# Side-chain replacements in a nanobody designed against YbiA

The target was the bacterial N-glycosidase YbiA.

Target sequence: MSNTISYFKGNYRWLSNFERCQIYYNGVMYQCVESAYQAQKTVNEKVRWIFSNLDGREAKALGQEIHVRNDWEEVKLDVMHDLIWIKFNIPRFKQLLLATGDMEIIEGNYWGDTFWGVYRGTGENHLGKIIMDIREEIVEETKVKEDA

Starting nanobody, numbered sequentially along the chain: QVQLQESGGGLVQAGGSLRLSCAASGRTKFIKVTGWFRQAPGKEREFVAAIQNRVGEAKYVDSVKGRFTISRDNSKNTVYLEMNSLKPEDTAVYYCGANNQVGIPLDEPETYEYWGQGTQVTVSS

All structures and binding outcomes described here came from computational prediction, and none was measured.

## CDR1 and CDR2 along the target helices

The first design changed the binder's phenylalanine 30 to glycine and lysine 32 to asparagine, and was predicted to bind far more weakly. In the starting CDR1, Phe30 lay against target Glu137, Glu140, Glu141 and Val144, while Lys32 rested on target Trp85 and formed a salt bridge with Glu137. The variant could not be placed reliably, so lost charge and lost bulk were only possible explanations. The starting nanobody remained the parent sequence.

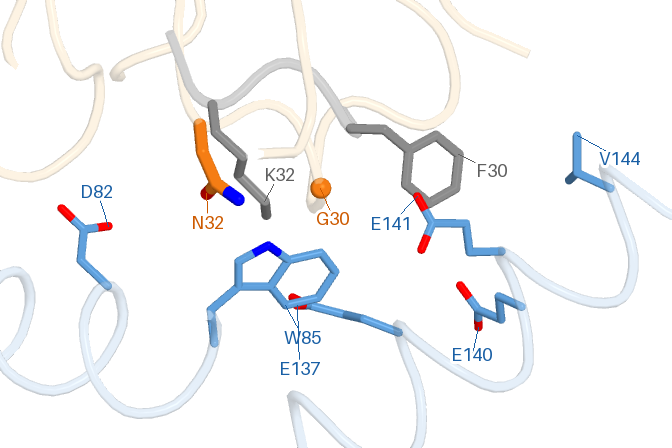
Phenylalanine 30 to glycine and lysine 32 to asparagine near target Trp85 and Glu137, with old side chains gray, new ones orange and target residues blue. The close-ups each come from a single predicted structure, whose polar contacts are dashed; the text goes by what most predictions agree on, which may be fewer bonds.

Changing valine 55 to isoleucine and lysine 59 to aspartate in CDR2 was also predicted to be strongly deleterious. Val55 had contacted target Asp78 and Val79, whereas Lys59 had no consistent partner. No dependable complex emerged. Crowding at position 55 or added negative charge near an acidic surface may have contributed, and neither replacement was kept.

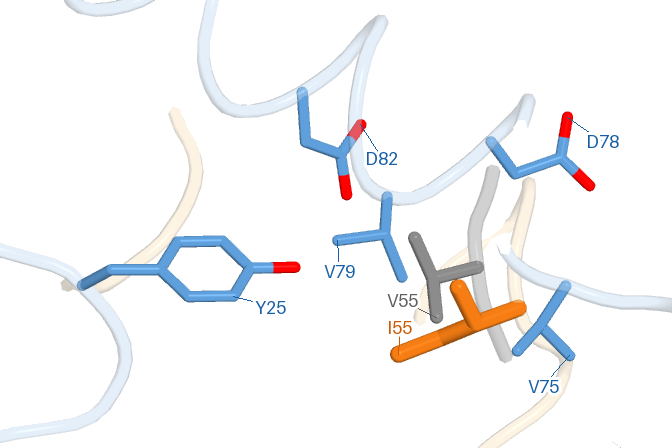
Valine 55 to isoleucine beside target Val75, Asp78 and Val79.

## CDR3 and its neighbouring loops around target Trp85

Replacements of asparagine 100 to threonine and proline 105 to lysine gave a far better predicted binder, which became the parent sequence. Thr100 preserved a backbone hydrogen bond to target Trp85 but lacked the asparagine's bond to Glu141. Lys105 lay against target Tyr24, as proline had. These contacts did not explain the gain, and neither CDR3 replacement could be credited alone.

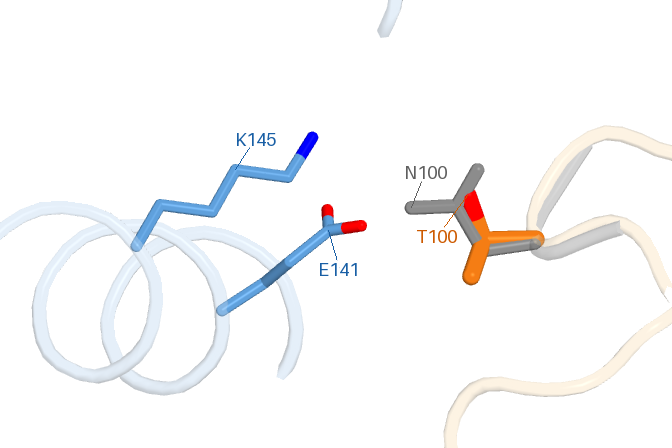
Asparagine 100 to threonine near target Glu141 and Lys145.

With valine 55 to arginine and glycine 103 to serine, the nanobody was much less likely to bind, by the model, and the pair was dropped. Val55 had fitted against target Asp78 and Val79, and Gly103 had grazed target Tyr24 and Ile86. Arginine may have been too large for the valine's site despite the nearby acid, although the variant's placement was too uncertain to show this.

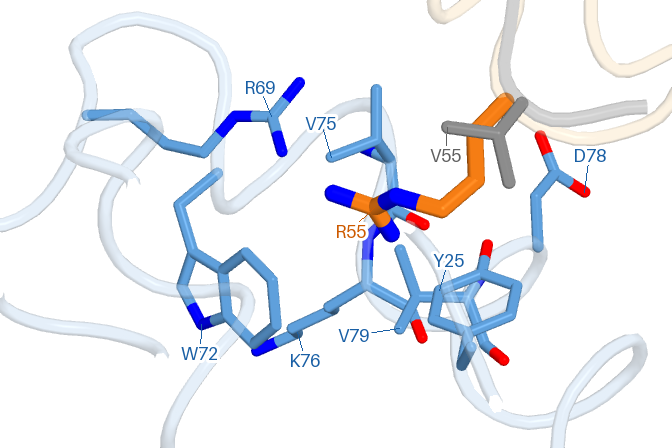
Valine 55 to arginine, overlaid on the parent's pose, near target Val75, Asp78 and Val79.

The combination of phenylalanine 30 to histidine and valine 102 to leucine was predicted to be neutral and was not adopted. His30 met target Glu137 and Glu140, where the parent's phenylalanine met Glu140, Glu141 and Val144. Leu102 kept the valine's contacts with target Asp82 and Ile86 and also reached Trp85, while binder Arg54 lost its packing against Asp82. Small gains and losses may have cancelled.

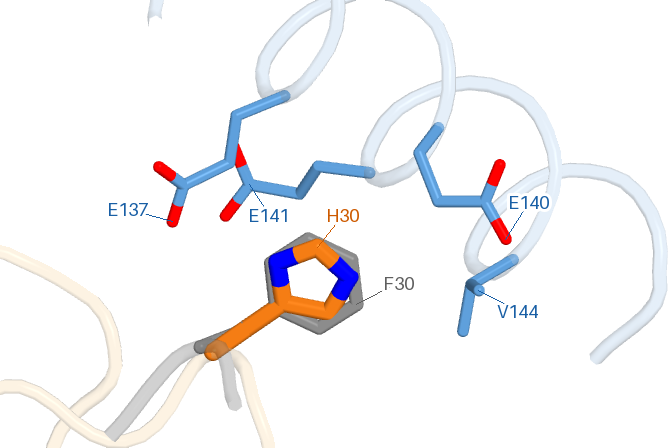
Phenylalanine 30 to histidine beside target Glu137, Glu140, Glu141 and Val144.

Predicted binding was likewise about unchanged by phenylalanine 30 to leucine with glycine 103 to alanine, so the parent sequence stood. Leu30 gave up the ring's contacts and only brushed target Glu137. The methyl group of Ala103 made firmer contact with target Tyr24 and Ile86 than glycine had. Either the aromatic ring mattered little or the alanine compensated for it.

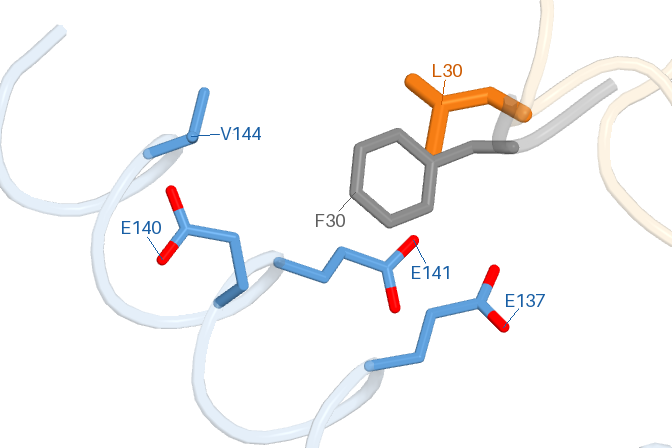
Phenylalanine 30 to leucine near target Glu137, Glu140, Glu141 and Val144.

## The target's Asp78 helix and Tyr25 strand

A design carrying arginine 54 to phenylalanine and isoleucine 104 to alanine was a far poorer predicted binder and was discarded. In CDR2, Arg54 had formed salt bridges with target Asp78 and Asp82 and a hydrogen bond to His81, whereas Ile104 had only skimmed target Tyr24. Phenylalanine cannot supply those polar bonds, which suggested a cause, but the model found no reliable arrangement for the variant.

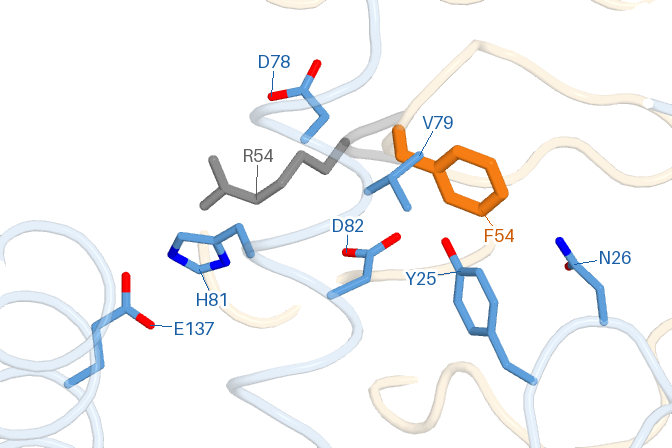
Arginine 54 to phenylalanine facing target Asp78, His81 and Asp82.

Together, glutamine 52 to leucine and valine 55 to threonine were predicted to boost binding, and both entered the parent sequence. Leu52 stayed against target Tyr25 but lost the glutamine's hydrogen bond to Asn26, which now bonded to binder Glu57. Thr55 retained the contacts with target Asp78 and Val79, and binder Phe30 regained contact with target Glu137. Leucine plausibly suited the aromatic ring, while threonine offered valine's shape with more polarity beside an aspartate. Their contributions were not separated.

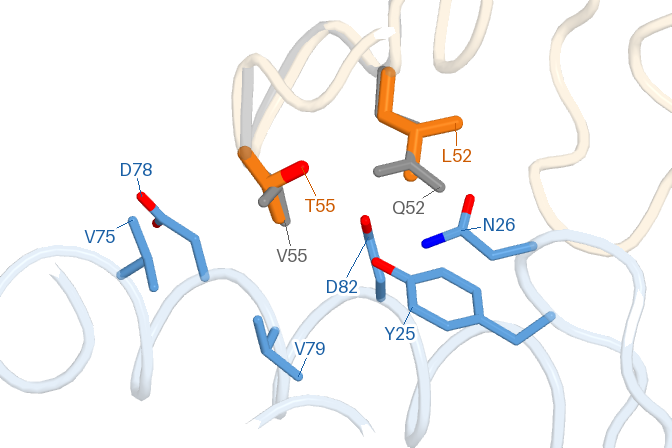
Glutamine 52 to leucine and valine 55 to threonine near target Tyr25, Asn26, Asp78 and Val79.

Introducing phenylalanine 30 to lysine and arginine 54 to tyrosine was predicted to diminish binding greatly, and neither was retained. Phe30 had lain along target Glu137, Glu140 and Glu141, and Arg54 had bonded to target Asp78 and His81. The new contacts could not be assigned with confidence. A positive charge added in CDR1 apparently did not make up for the one removed from CDR2.

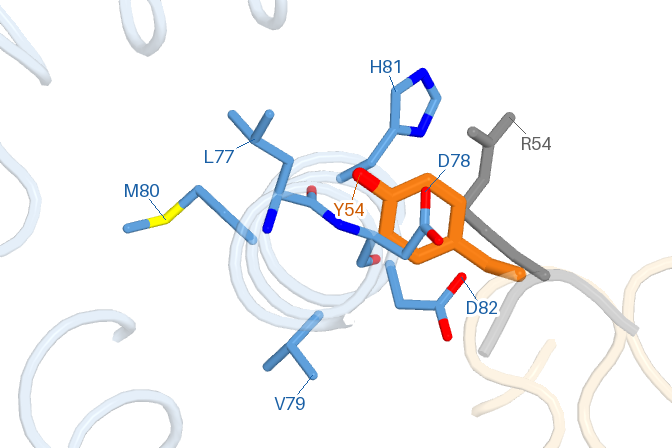
Arginine 54 to tyrosine, overlaid on the parent's pose, beside target Asp78, His81 and Asp82.

In CDR3, valine 102 to proline with glycine 103 to valine produced a poorer predicted binder, leaving the parent sequence in place. Position 102 exchanged target Tyr25, Asp82 and Ile86 for Trp85 and Asn89, and Val103 settled against target Tyr24. Binder Ile104 gained contact with target Tyr25 and a backbone hydrogen bond with Asn26, while binder Arg54 regained its salt bridge to target Asp82. The loop seemed to have shifted, with the new contacts failing to repay the loss of its earlier fit.

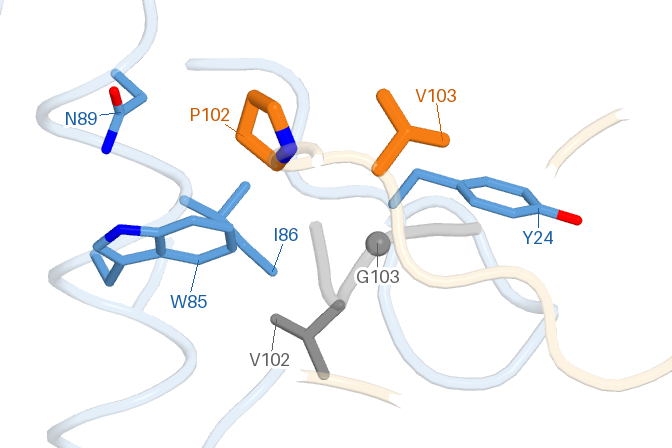
Valine 102 to proline and glycine 103 to valine near target Tyr24, Trp85, Ile86 and Asn89, with the parent overlaid on the new pose.

## Charged contacts of CDR1 and CDR2

The design with phenylalanine 30 to serine and lysine 32 to arginine was predicted to bind more tightly and became the parent sequence. Ser30 kept only a glancing contact with target Glu141, and Arg32 reproduced the lysine's contact with target Trp85 and salt bridge to Glu137. Binder Arg27 gained a salt bridge to target Glu141, while binder Arg54 lost its hydrogen bond to target His81. The small serine may have made room for Arg27, or the flat guanidinium group of Arg32 may have better suited the tryptophan.

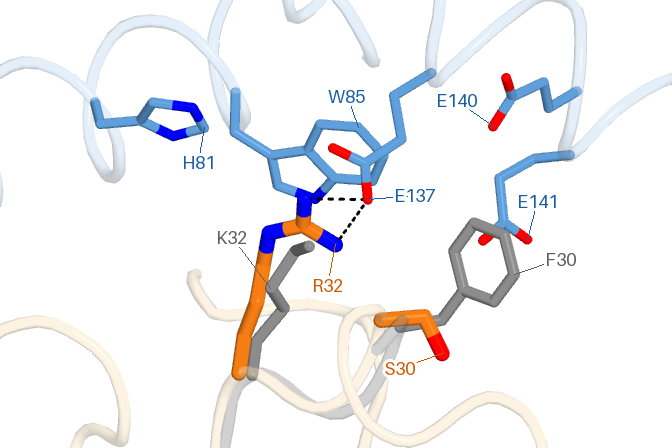
Phenylalanine 30 to serine and lysine 32 to arginine near target Trp85, Glu137 and Glu141.

Pairing arginine 54 to asparagine with lysine 105 to isoleucine was predicted to be deleterious, and the design was set aside. Asn54 hydrogen-bonded to target Asp82 but lost the arginine's salt bridge to Asp78 and its broad contact with that helix. Ile105 still met target Tyr24, and the bridge from binder Arg27 to target Glu141 disappeared. Both replacements removed positive charge, a probable disadvantage at this acidic site.

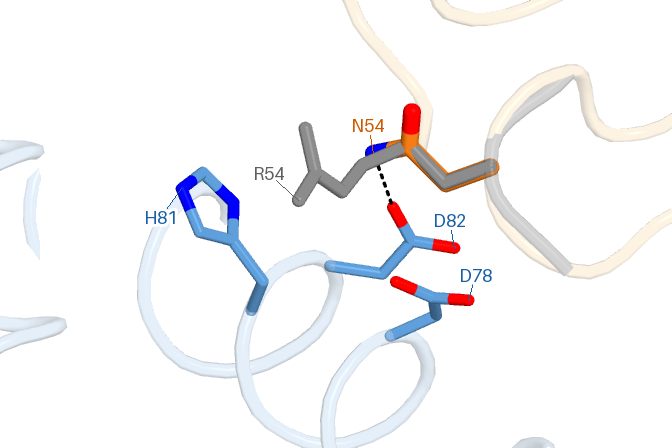
Arginine 54 to asparagine beside target Asp78, His81 and Asp82.

When arginine 54 to tyrosine was combined with glycine 103 to asparagine, the nanobody was less likely to bind, by the model, and the parent sequence was kept. Tyr54 touched target Asp78 without a salt bridge and no longer reached His81 or Asp82. Asn103 made closer contact with target Tyr24 and Ile86, but binder Arg27 again lost its bridge. An aromatic ring appeared to be a poor substitute for the arginine's reach and charge.

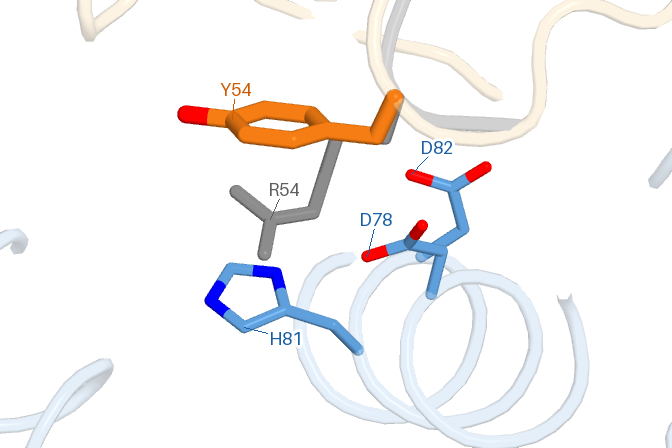
Arginine 54 to tyrosine facing target Asp78, His81 and Asp82.

Far weaker binding was predicted for arginine 32 to serine with glutamate 57 to tyrosine, which were not carried forward. Arg32 had engaged target Trp85 and Glu137, and Glu57 had bridged to target Arg48 and Arg69 while hydrogen-bonding to Asn26. The nanobody adopted a different pose, with Ser32 bonded to target Asp82 and Tyr57 against target Glu74. Removing ion pairs from both loops probably undermined the original orientation.

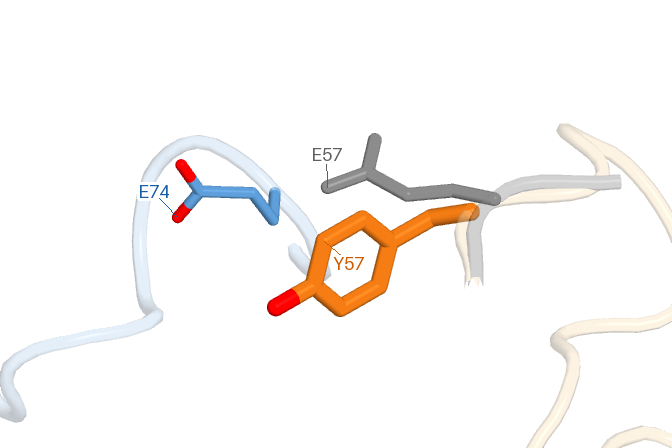
Glutamate 57 to tyrosine near target Glu74, with the parent overlaid on the new pose.

## Aromatic and charged patches across the site

The CDR3 replacements glutamine 101 to leucine and isoleucine 104 to tryptophan were predicted to be strongly deleterious and were rejected. Leu101 could not form the glutamine's hydrogen bond to target Trp85 and scarcely reached that residue. Trp104 lay more fully against target Tyr24 than isoleucine had. The lost bond, the added bulk or both may have been responsible.

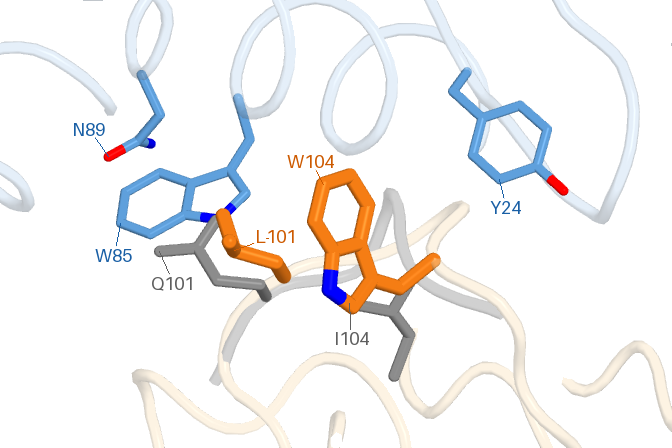
Glutamine 101 to leucine and isoleucine 104 to tryptophan near target Tyr24, Trp85 and Asn89.

Changing arginine 32 to lysine and glutamate 57 to aspartate was predicted to diminish binding, so neither was adopted. Lys32 maintained the contacts with target Trp85 and Glu137. The shorter Asp57 kept the salt bridge to target Arg69 but lost Arg48 and Asn26. Because both charges were conserved, the result suggested that reach mattered at position 57, although the lysine may also have contributed.

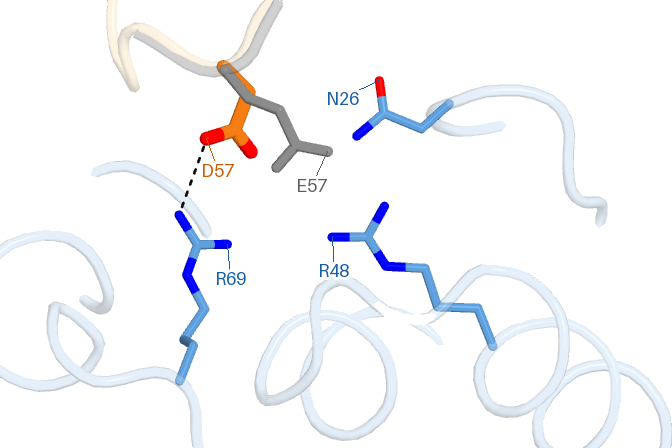
Glutamate 57 to aspartate beside target Asn26, Arg48 and Arg69.

A design with threonine 55 to valine and lysine 105 to arginine was about as likely to bind as the parent sequence, by the model, and did not displace it. Val55 added target Val75 to the contacts with Asp78 and Val79, and Arg105 remained against target Tyr24. Binder Lys59 gained a salt bridge to target Glu45. Both positions seemed to accept close chemical relatives, and the extra contacts brought no clear benefit.

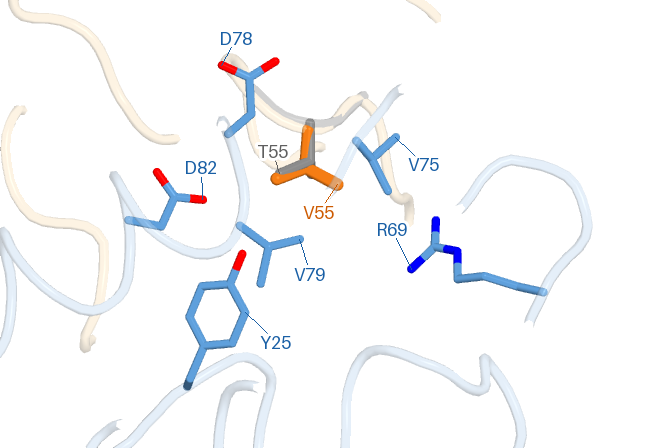
Threonine 55 to valine near target Val75, Asp78 and Val79.

Arginine 27 to glutamate with arginine 54 to histidine yielded a much poorer predicted binder, which was not kept. Glu27 lost the salt bridge to target Glu141 and most of the contact with Val144. His54 touched target Asp78 and hydrogen-bonded to Asp82 but formed no ion pair. Reversing one positive charge and largely removing another probably left both loops mismatched to the acidic helices.

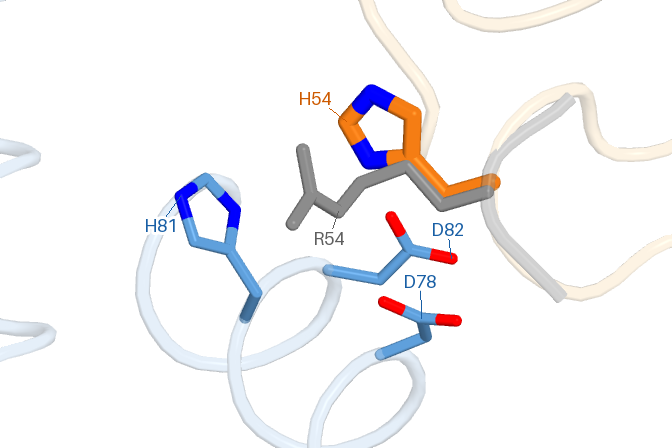
Arginine 54 to histidine beside target Asp78, His81 and Asp82.

## The interface as a whole

The best design overall carried Ser30, Arg32, Leu52, Thr55, Thr100 and Lys105. It was a far better predicted binder than the starting nanobody, and its interface was modelled with confidence.

Final sequence: QVQLQESGGGLVQAGGSLRLSCAASGRTKSIRVTGWFRQAPGKEREFVAAILNRTGEAKYVDSVKGRFTISRDNSKNTVYLEMNSLKPEDTAVYYCGANTQVGIKLDEPETYEYWGQGTQVTVSS

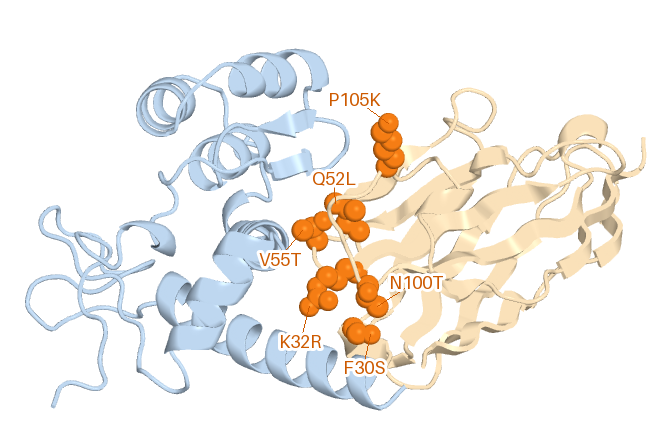
The final complex, with the target pale blue, the binder pale orange and side chains that differ from the start as orange spheres.

The predictions favored long, positively charged binder side chains facing the target's acidic helices: Arg27 at Glu141, Arg32 at Glu137 and Trp85, and Arg54 at Asp78, His81 and Asp82. The basic patch of target Arg48 and Arg69 was best served by glutamate at binder position 57. Between these ion pairs, the favored binder placed Leu52 against target Tyr25, threonine or valine at position 55 against target Val79, and valine or leucine at position 102 against target Ile86. Binder Thr100 and Gln101 hydrogen-bonded to target Trp85, and lysine or arginine at position 105 covered target Tyr24. Position 30 needed no aromatic ring.

The predictions disfavored designs that replaced Arg54, removed the positive charge at binder position 27 or 32, or shortened or neutralized Glu57. Designs that enlarged residue 55, placed proline at 102, went beyond alanine at 103, or combined Leu101 with Trp104 also fared poorly. Because replacements came in pairs, these preferences remained inferences, with the most consistent support for keeping arginine at position 54.